Side-chain changes in a minibinder against MT3179

The target is the HTH hxlR-type domain of MT3179, an uncharacterized HTH-type transcriptional regulator from Mycobacterium tuberculosis.

Target sequence: ESVGRALELVGERWTLLILREAFFGVRRFGQLARNLGIPRPTLSSRLRMLVELGLFDRVPYSSDPERHEYRLTEAGRDLFAAIVVLMQWGDEYLPRPE

Starting binder: GSVFINVVQRALRQGKLSVDEARKVHNMVYALADYVRAYVRTDDPEKKRKARRKIREGLRRVRRKFGLEDLMSDEVIEAIIDELIRHNQ

Co-folded model of the target and the binder:
């Protein structure tokens, strides 16, 4: 079921936070780790999974030494609107956390 | 609290954007990331001004294309620029 598959992906805490940073154009591993305070092995594992699932591309941006960044794919960018709409629904129908 | 996300949320609630249009808005903003990085990576004040101007022009194009003038005042646009820069510092 497509909803169930999407929830397995985006229901993980770090995945949504990584996506949110990426929505603002953050692409580099070190910057993601700093911004999120996420342990680096965890970030590495999550980014590998997100690349395998087609939400990010791991793209070289320099050579000698070769360095990579993580760019949202079209599928990854398409999650932006879905997440915003879900937040809007939650804001309207669920109790405020404050 | 994100200024950019709040603009999109309000636009959706007011019916000014469809979900598909919100995707297009984000794609246009995401395309500005190279200018944001150019802004962050230089110490030259003139290059910073040029990069910031490019970001502003891009956000003004979004405002114009999707009719978001009531939600994206010049002040809101400057706040969105500051938000993009802050995430990419």
């Amino acid at each position: 079921e497509s909803v169930g598959r999407a929830l397995e992906l985006v229901g993980e805490r770090w995945t949504l936070l990584i996506l949110r940073e990426a929505f603002f154009g953050v692409r580099r591993f070190g910057q993601l780790a700093r911004n999120l305070g996420i342990p680096r092995p965890t970030l590495s594992s999550r980014l590998r999974m997100l690349v395998e699932l087609g939400l990010f591309d791991r793209v070289p941006y320099s050579s000698d030494p070769e360095r990579h960044e993580y760019r949202l794919t079209e599928a990854g960018r398409d999650l932006f609107a879905a997440i915003v709409v879900l937040m809007q629904w939650g804001d309207e129908y669920l109790p405020r956390p404050e | 609290g994100s200024v950019f996300i709040n603009v999109v949320q309000r636009a959706l609630r007011q019916g000014k954007l469809s979900v598909d249009e919100a995707r297009k808005v984000h794609n246009m903003v995401y395309a500005l990331a190279d200018y944001v990085r150019a802004y962050v990576r230089t110490d030259d004040p003139e290059k910073k001004r040029k990069a910031r101007r490019k970001i502003r022009e891009g956000l003004r194009r979004v405002r114009r294309k999707f009719g978001l003038e009531d939600l994206m005042s010049d002040e809101v646009i400057e706040a969105i620029i500051d938000e993009l820069i802050r995430h990419n510092q």

All structures and outcomes here are computed predictions, untested by experiment.

The first candidate makes S18D/H87F in the starting binder, our reference until a candidate outranks it. Binder loop residue S18 has no steady contact, while H87, in helix 4, hydrogen-bonds to target E21 and rests on target F24. This variant is predicted to bind about as well as the reference, and is not kept. D18 stays free, and F87 lies against target R20, E21 and F24, perhaps making up in packing for the lost hydrogen bond.

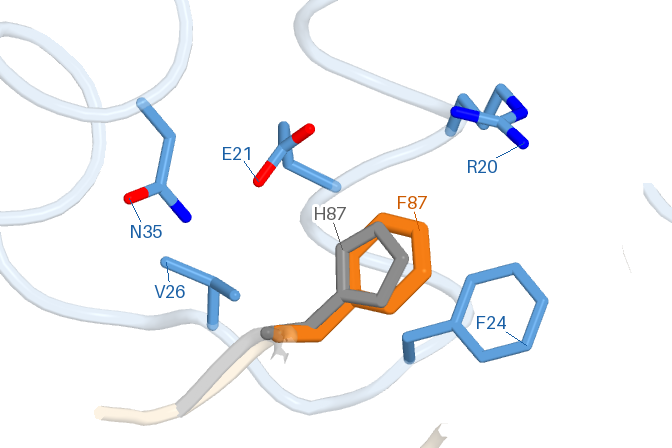
H87F beside target R20, E21 and F24, with the old side chain gray, the new one orange and target residues blue. Dashes in these pictures mark polar contacts in a single prediction; the text goes by what most predictions agree on, which may be fewer bonds.

H26F/N88G changes H26 in helix 2, which touches target F23 and F80 and bonds to the F23 backbone, and N88 in helix 4, which bonds to the target's F24 backbone. The modeled complex suggests much looser binding. No reliable pose emerges, so contacts cannot explain the drop.

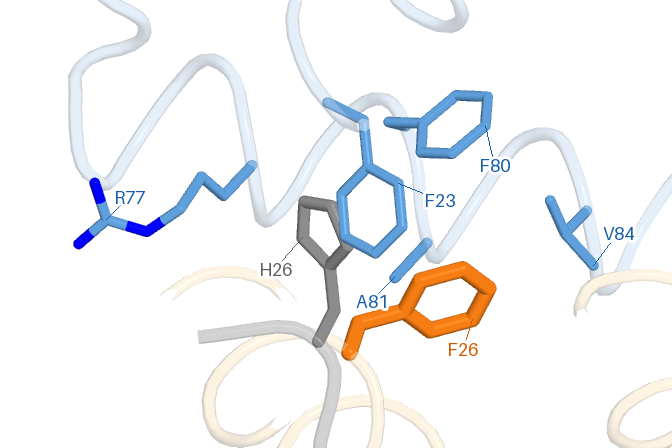
H26F near target F23, R77 and F80.

Y30I/E83V replaces Y30 in helix 2, which lies against target G25, L72 and R77 and hydrogen-bonds to the L72 backbone, and E83 in helix 4, which touches target F24. In this binder, the pair sharply reduces predicted binding. The pose is again uncertain, and either mutation could be responsible.

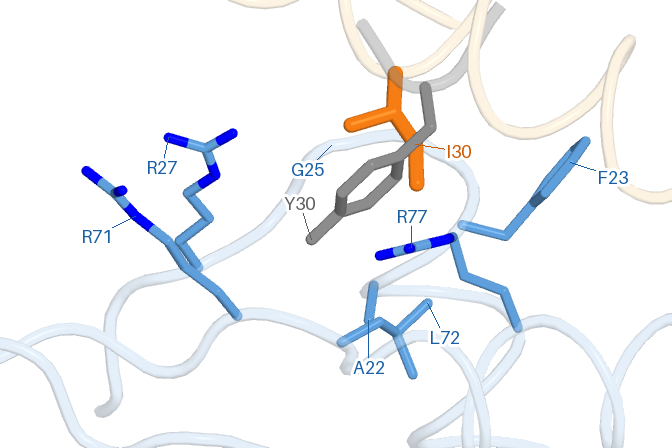
Y30I near target G25, L72 and R77.

Q9V/L12V alters helix 1, where Q9 touches target V84 and L12 only grazes the target. It is predicted to weaken binding slightly. V9 meets target V84 and Q88, and V12 remains marginal. A salt bridge lost elsewhere, from binder D34 to target R27, may contribute.

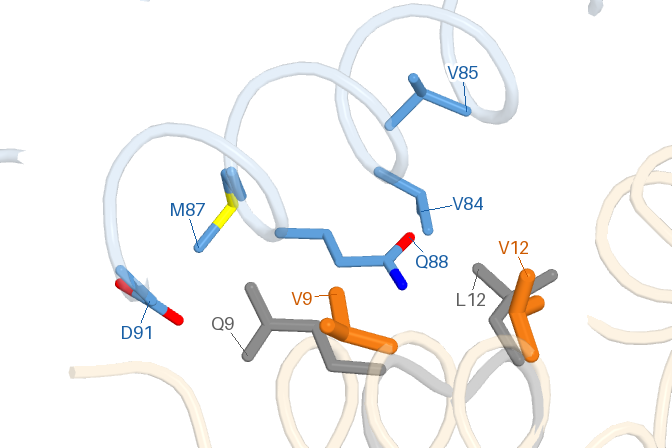
Q9V/L12V near target V84, V85 and Q88.

H26F/Q89Y changes the histidine beside target F23 and F80, along with terminal Q89, whose backbone bonds to target Q31. The predicted call is reduced binding. F26 contacts target F23, F80, A81 and V84, and Y89 reaches target R34. Binder F4 and V8 lose contact with target F80, so the larger ring may crowd helix 1.

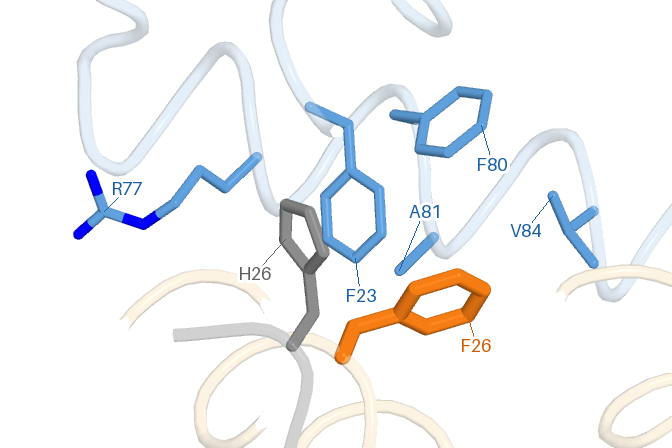
H26F among target F23, F80, A81 and V84.

S2W/H87L replaces loop residue S2, which brushes target F24, and H87, the partner of target E21. For this variant, the modeled interface binds worse. W2 covers target R20, E21 and F24, but L87 keeps only a backbone bond to target N35. Binder Y30 also loses its bond to target L72, and the added packing apparently cannot compensate.

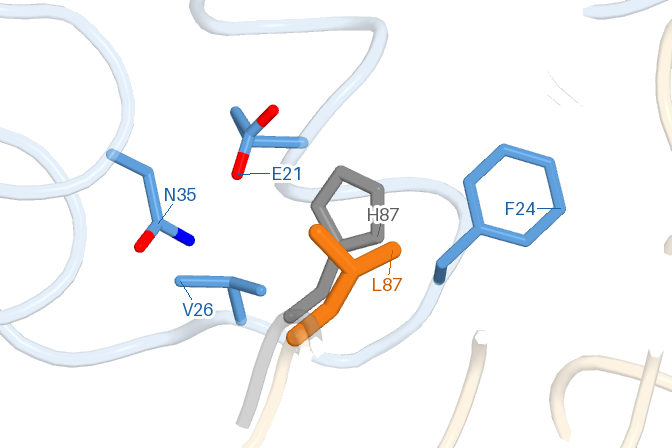
H87L near target E21, F24 and N35.

F4Y/Q9K changes helix 1, where F4 sits against target F24 and F80, and Q9 against target V84. The modeled complex suggests tighter binding, and this becomes the reference. Y4 keeps both aromatic neighbors. K9 runs along target V84, M87 and Q88 to form a salt bridge with D91. Lysine plausibly suits this nonpolar patch with an acidic rim, though the mutations are not separated here.

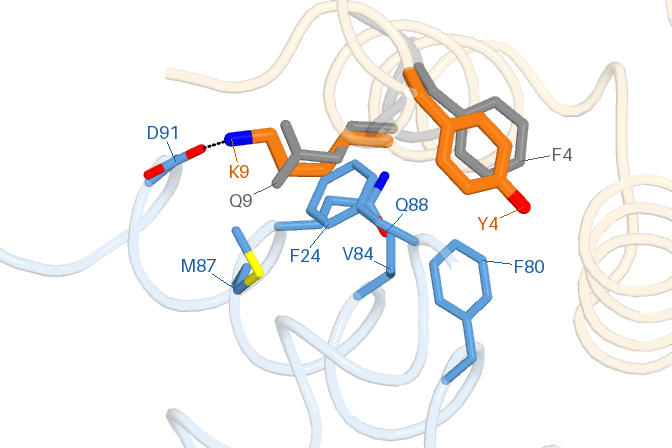
F4Y/Q9K with target F24, F80, V84 and D91.

Y30W/R41Y replaces the tyrosine bonded to target L72 and, also in helix 2, R41, which sits near the like-charged target R28. The pair reduces predicted binding. Y41 hydrogen-bonds to R28, while W30 lies on target R27 and R77 without the L72 bond. That loss may outweigh any relief from repulsion.

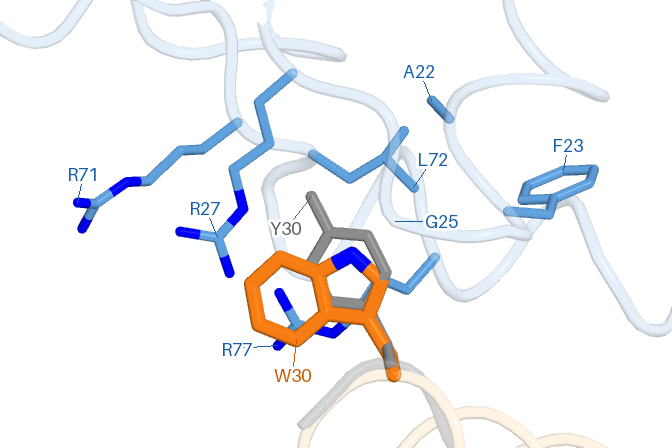
Y30W near target R27, L72 and R77.

L84F/Q89A changes L84 in helix 4, which touches target F24, and Q89, whose backbone bonds to target Q31. It is predicted to strengthen binding slightly, and both mutations carry forward. A89 keeps the backbone bond, and F84 still meets target F24. Ring-to-ring packing could account for the small gain.

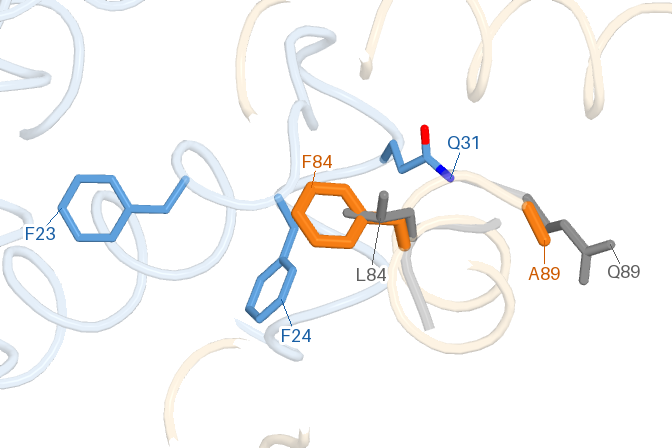
L84F/Q89A with target F23, F24 and Q31.

R23H/Y30W changes the helix 2 residues that form a salt bridge with target D78 and a hydrogen bond with target L72. The prediction is greatly reduced binding. H23 bonds to the target backbone at R77 and D78, and W30 rests on target R27, R71 and R77. These contacts seem poor substitutes for the original polar anchors.

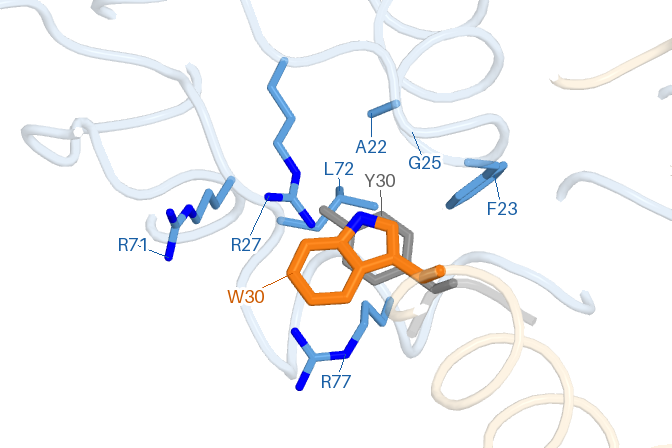
Y30W among target R27, R71, L72 and R77.

A11G/R13K alters helix 1, where A11 has no lasting contact and R13 skims target Q88. The modeled interface binds about the same, so the reference stands. G11 remains uninvolved, and K13 pairs with target E92, a salt bridge that seems to add little.

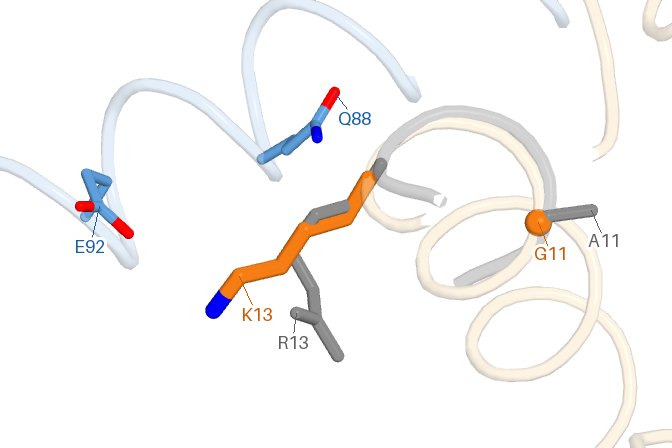
A11G/R13K with target Q88 and E92.

R37W/H87L replaces R37 in helix 2, which bonds to the target's G25 backbone beside positively charged R27, and the histidine bonded to target E21. The modeled complex suggests looser binding. W37 keeps the G25 bond and touches target R27, R28 and E69. L87 contacts target F24 but cannot hydrogen-bond to E21, a possible cost.

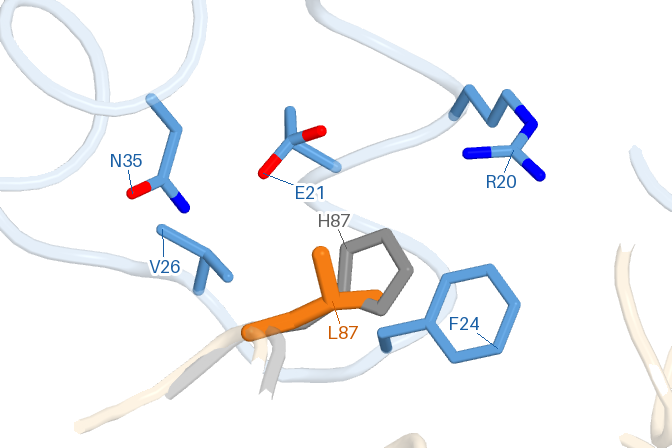
H87L beside target R20, E21 and F24.

F84L/N88A changes the ring resting on target F24 and the asparagine bonded to that residue's backbone. In this binder, the pair lowers predicted binding. L84 still touches F24, but A88 only grazes target Q31. Both the missing hydrogen bond and the smaller side chain at 84 may matter.

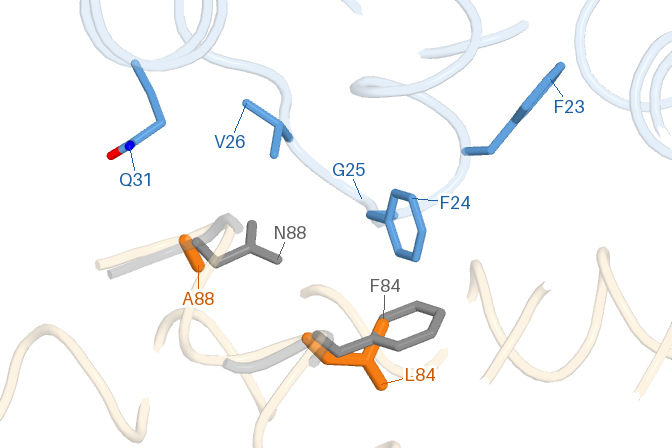
F84L/N88A near target F24, V26 and Q31.

R41Y/N88T replaces the arginine facing target R28 and the same asparagine at target F24. It is predicted to weaken binding greatly. Y41 bonds to target R28 and Q31, while T88 makes only a backbone bond to Q31. Threonine is probably too short to replace the amide, although R41Y may share the blame.

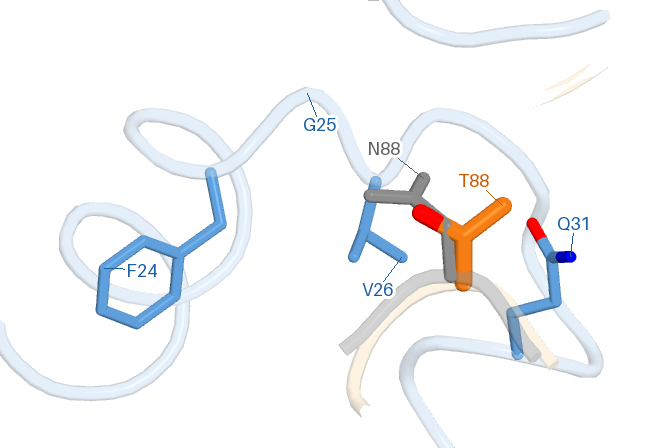
N88T near target F24, G25 and Q31.

R13K/H87R changes the arginine that skims target Q88 and the histidine at target E21 and F24. The predicted call is reduced binding. K13 pairs with target E92 and R87 with target E21, but R87 also approaches target R20, whose positive charge may offset the attraction.

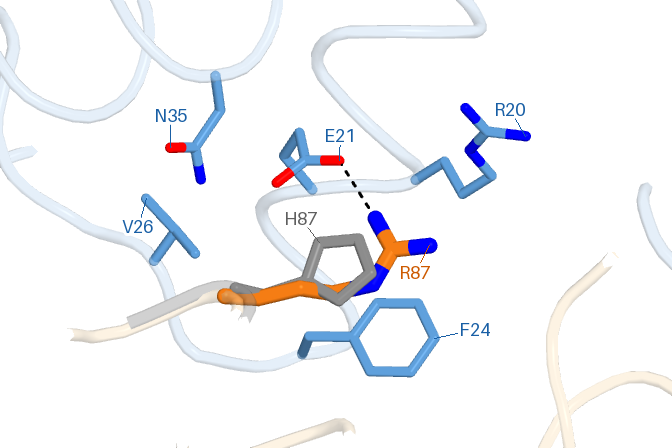
H87R beside target R20, E21 and F24.

R13K/R37D changes R13, still marginal at target Q88, and R37, which bonds to target G25 next to R27. For this variant, the modeled interface binds slightly better, making it the reference. K13 hardly contacts the target, whereas D37 forms a salt bridge with target R28, and binder D34 gains one with target R71. Charge reversal opposite these arginines is the likelier cause, since earlier candidates containing R13K show no gain.

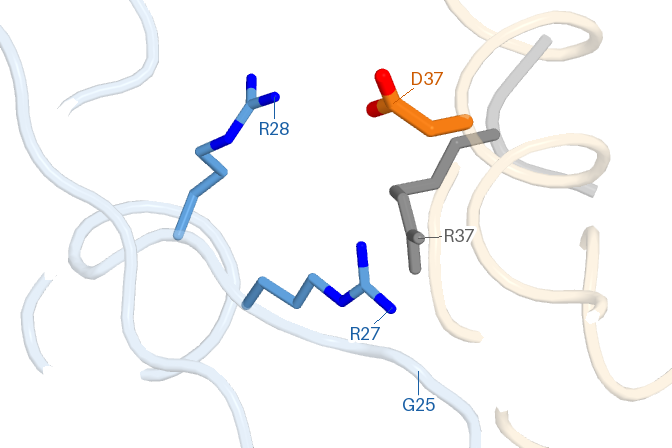
R37D with target G25, R27 and R28.

A11G/H87R replaces the noncontacting alanine and the histidine bonded to target E21. The modeled complex suggests essentially unchanged binding, and neither mutation is kept. G11 makes no steady contact, and R87 again meets both E21 and R20 on the target. Arginine thus seems tolerable in this setting, though the contacts do not clearly show why.

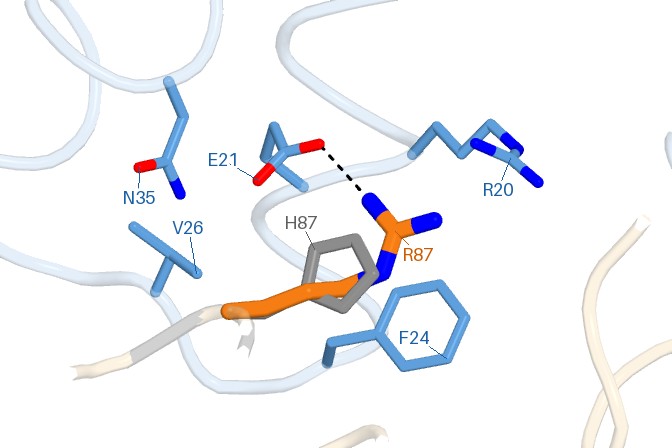
H87R near target R20, E21 and N35.

Y4F/H87R combines that histidine replacement at target E21 with removal of the hydroxyl from Y4, which lies on target F24 and F80. The pair reduces predicted binding. F4 retains both neighbors and R87 meets the same mixed charges, while binder K9 and L12 lose some packing. Comparison with the previous candidate hints that tyrosine helps seat helix 1.

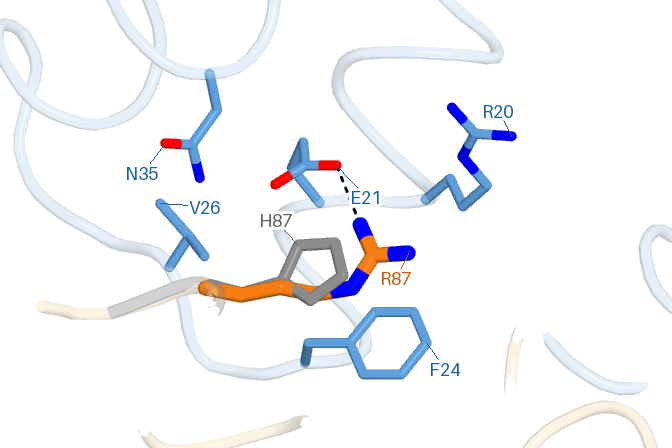
H87R with target R20, E21 and F24.

H26M/H87R replaces the histidine lying against target F23, R77 and F80 and the one bonded to target E21. It is predicted to weaken binding. M26 keeps the same neighbors, and R87 again pairs with E21 close to target R20. A flexible chain may fill the site at 26 less well than a compact ring, but the contacts leave this open.

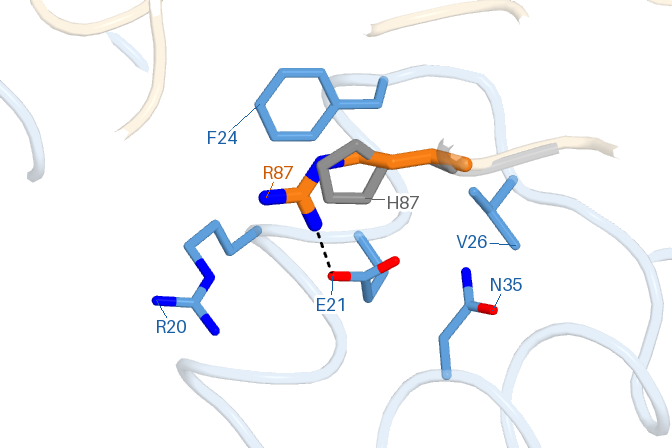
H87R among target R20, E21, F24 and N35.

The best design overall carries F4Y/Q9K/R13K/R37D/L84F/Q89A. It has a confidently modeled interface and ranks far above the start in predicted binding.

Final binder: GSVYINVVKRALKQGKLSVDEARKVHNMVYALADYVDAYVRTDDPEKKRKARRKIREGLRRVRRKFGLEDLMSDEVIEAIIDEFIRHNA

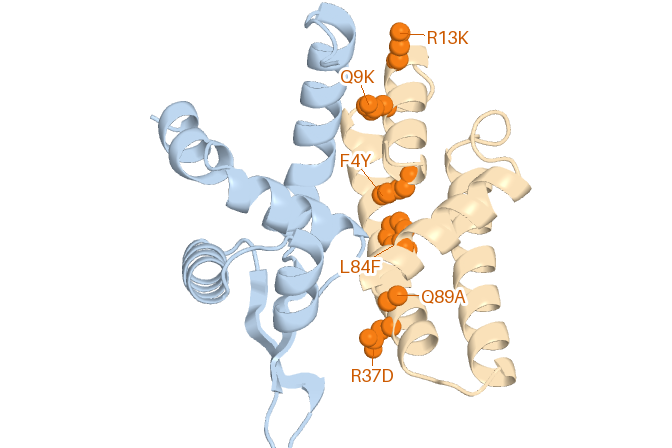
The final complex, with the target pale blue, the binder pale orange and side chains that differ from the start as orange spheres.

The predictions favor a binder that covers the target's nonpolar F23, F24, F80, V84 and M87. Binder Y4, I5, V8, L12, H26 and F84 supply much of this packing, with tyrosine apparently preferred at 4, histidine at 26 and, more tentatively, phenylalanine at 84. Around that core they favor complementary charges: binder K9 and R23 opposite target D91 and D78, and binder D34 and D37 opposite target R27, R71 and R28.

They also favor keeping the hydrogen bonds from binder Y30 and N88 to the target backbone, since every candidate that changes either ranks lower, although always with a second mutation. At binder position 87, histidine suits target E21 and F24; phenylalanine and arginine variants at best match it, and leucine variants fall behind. The changes to avoid, on these predictions, are those that trade a well-placed hydrogen bond or salt bridge for bulk, as tryptophan does at binder position 30.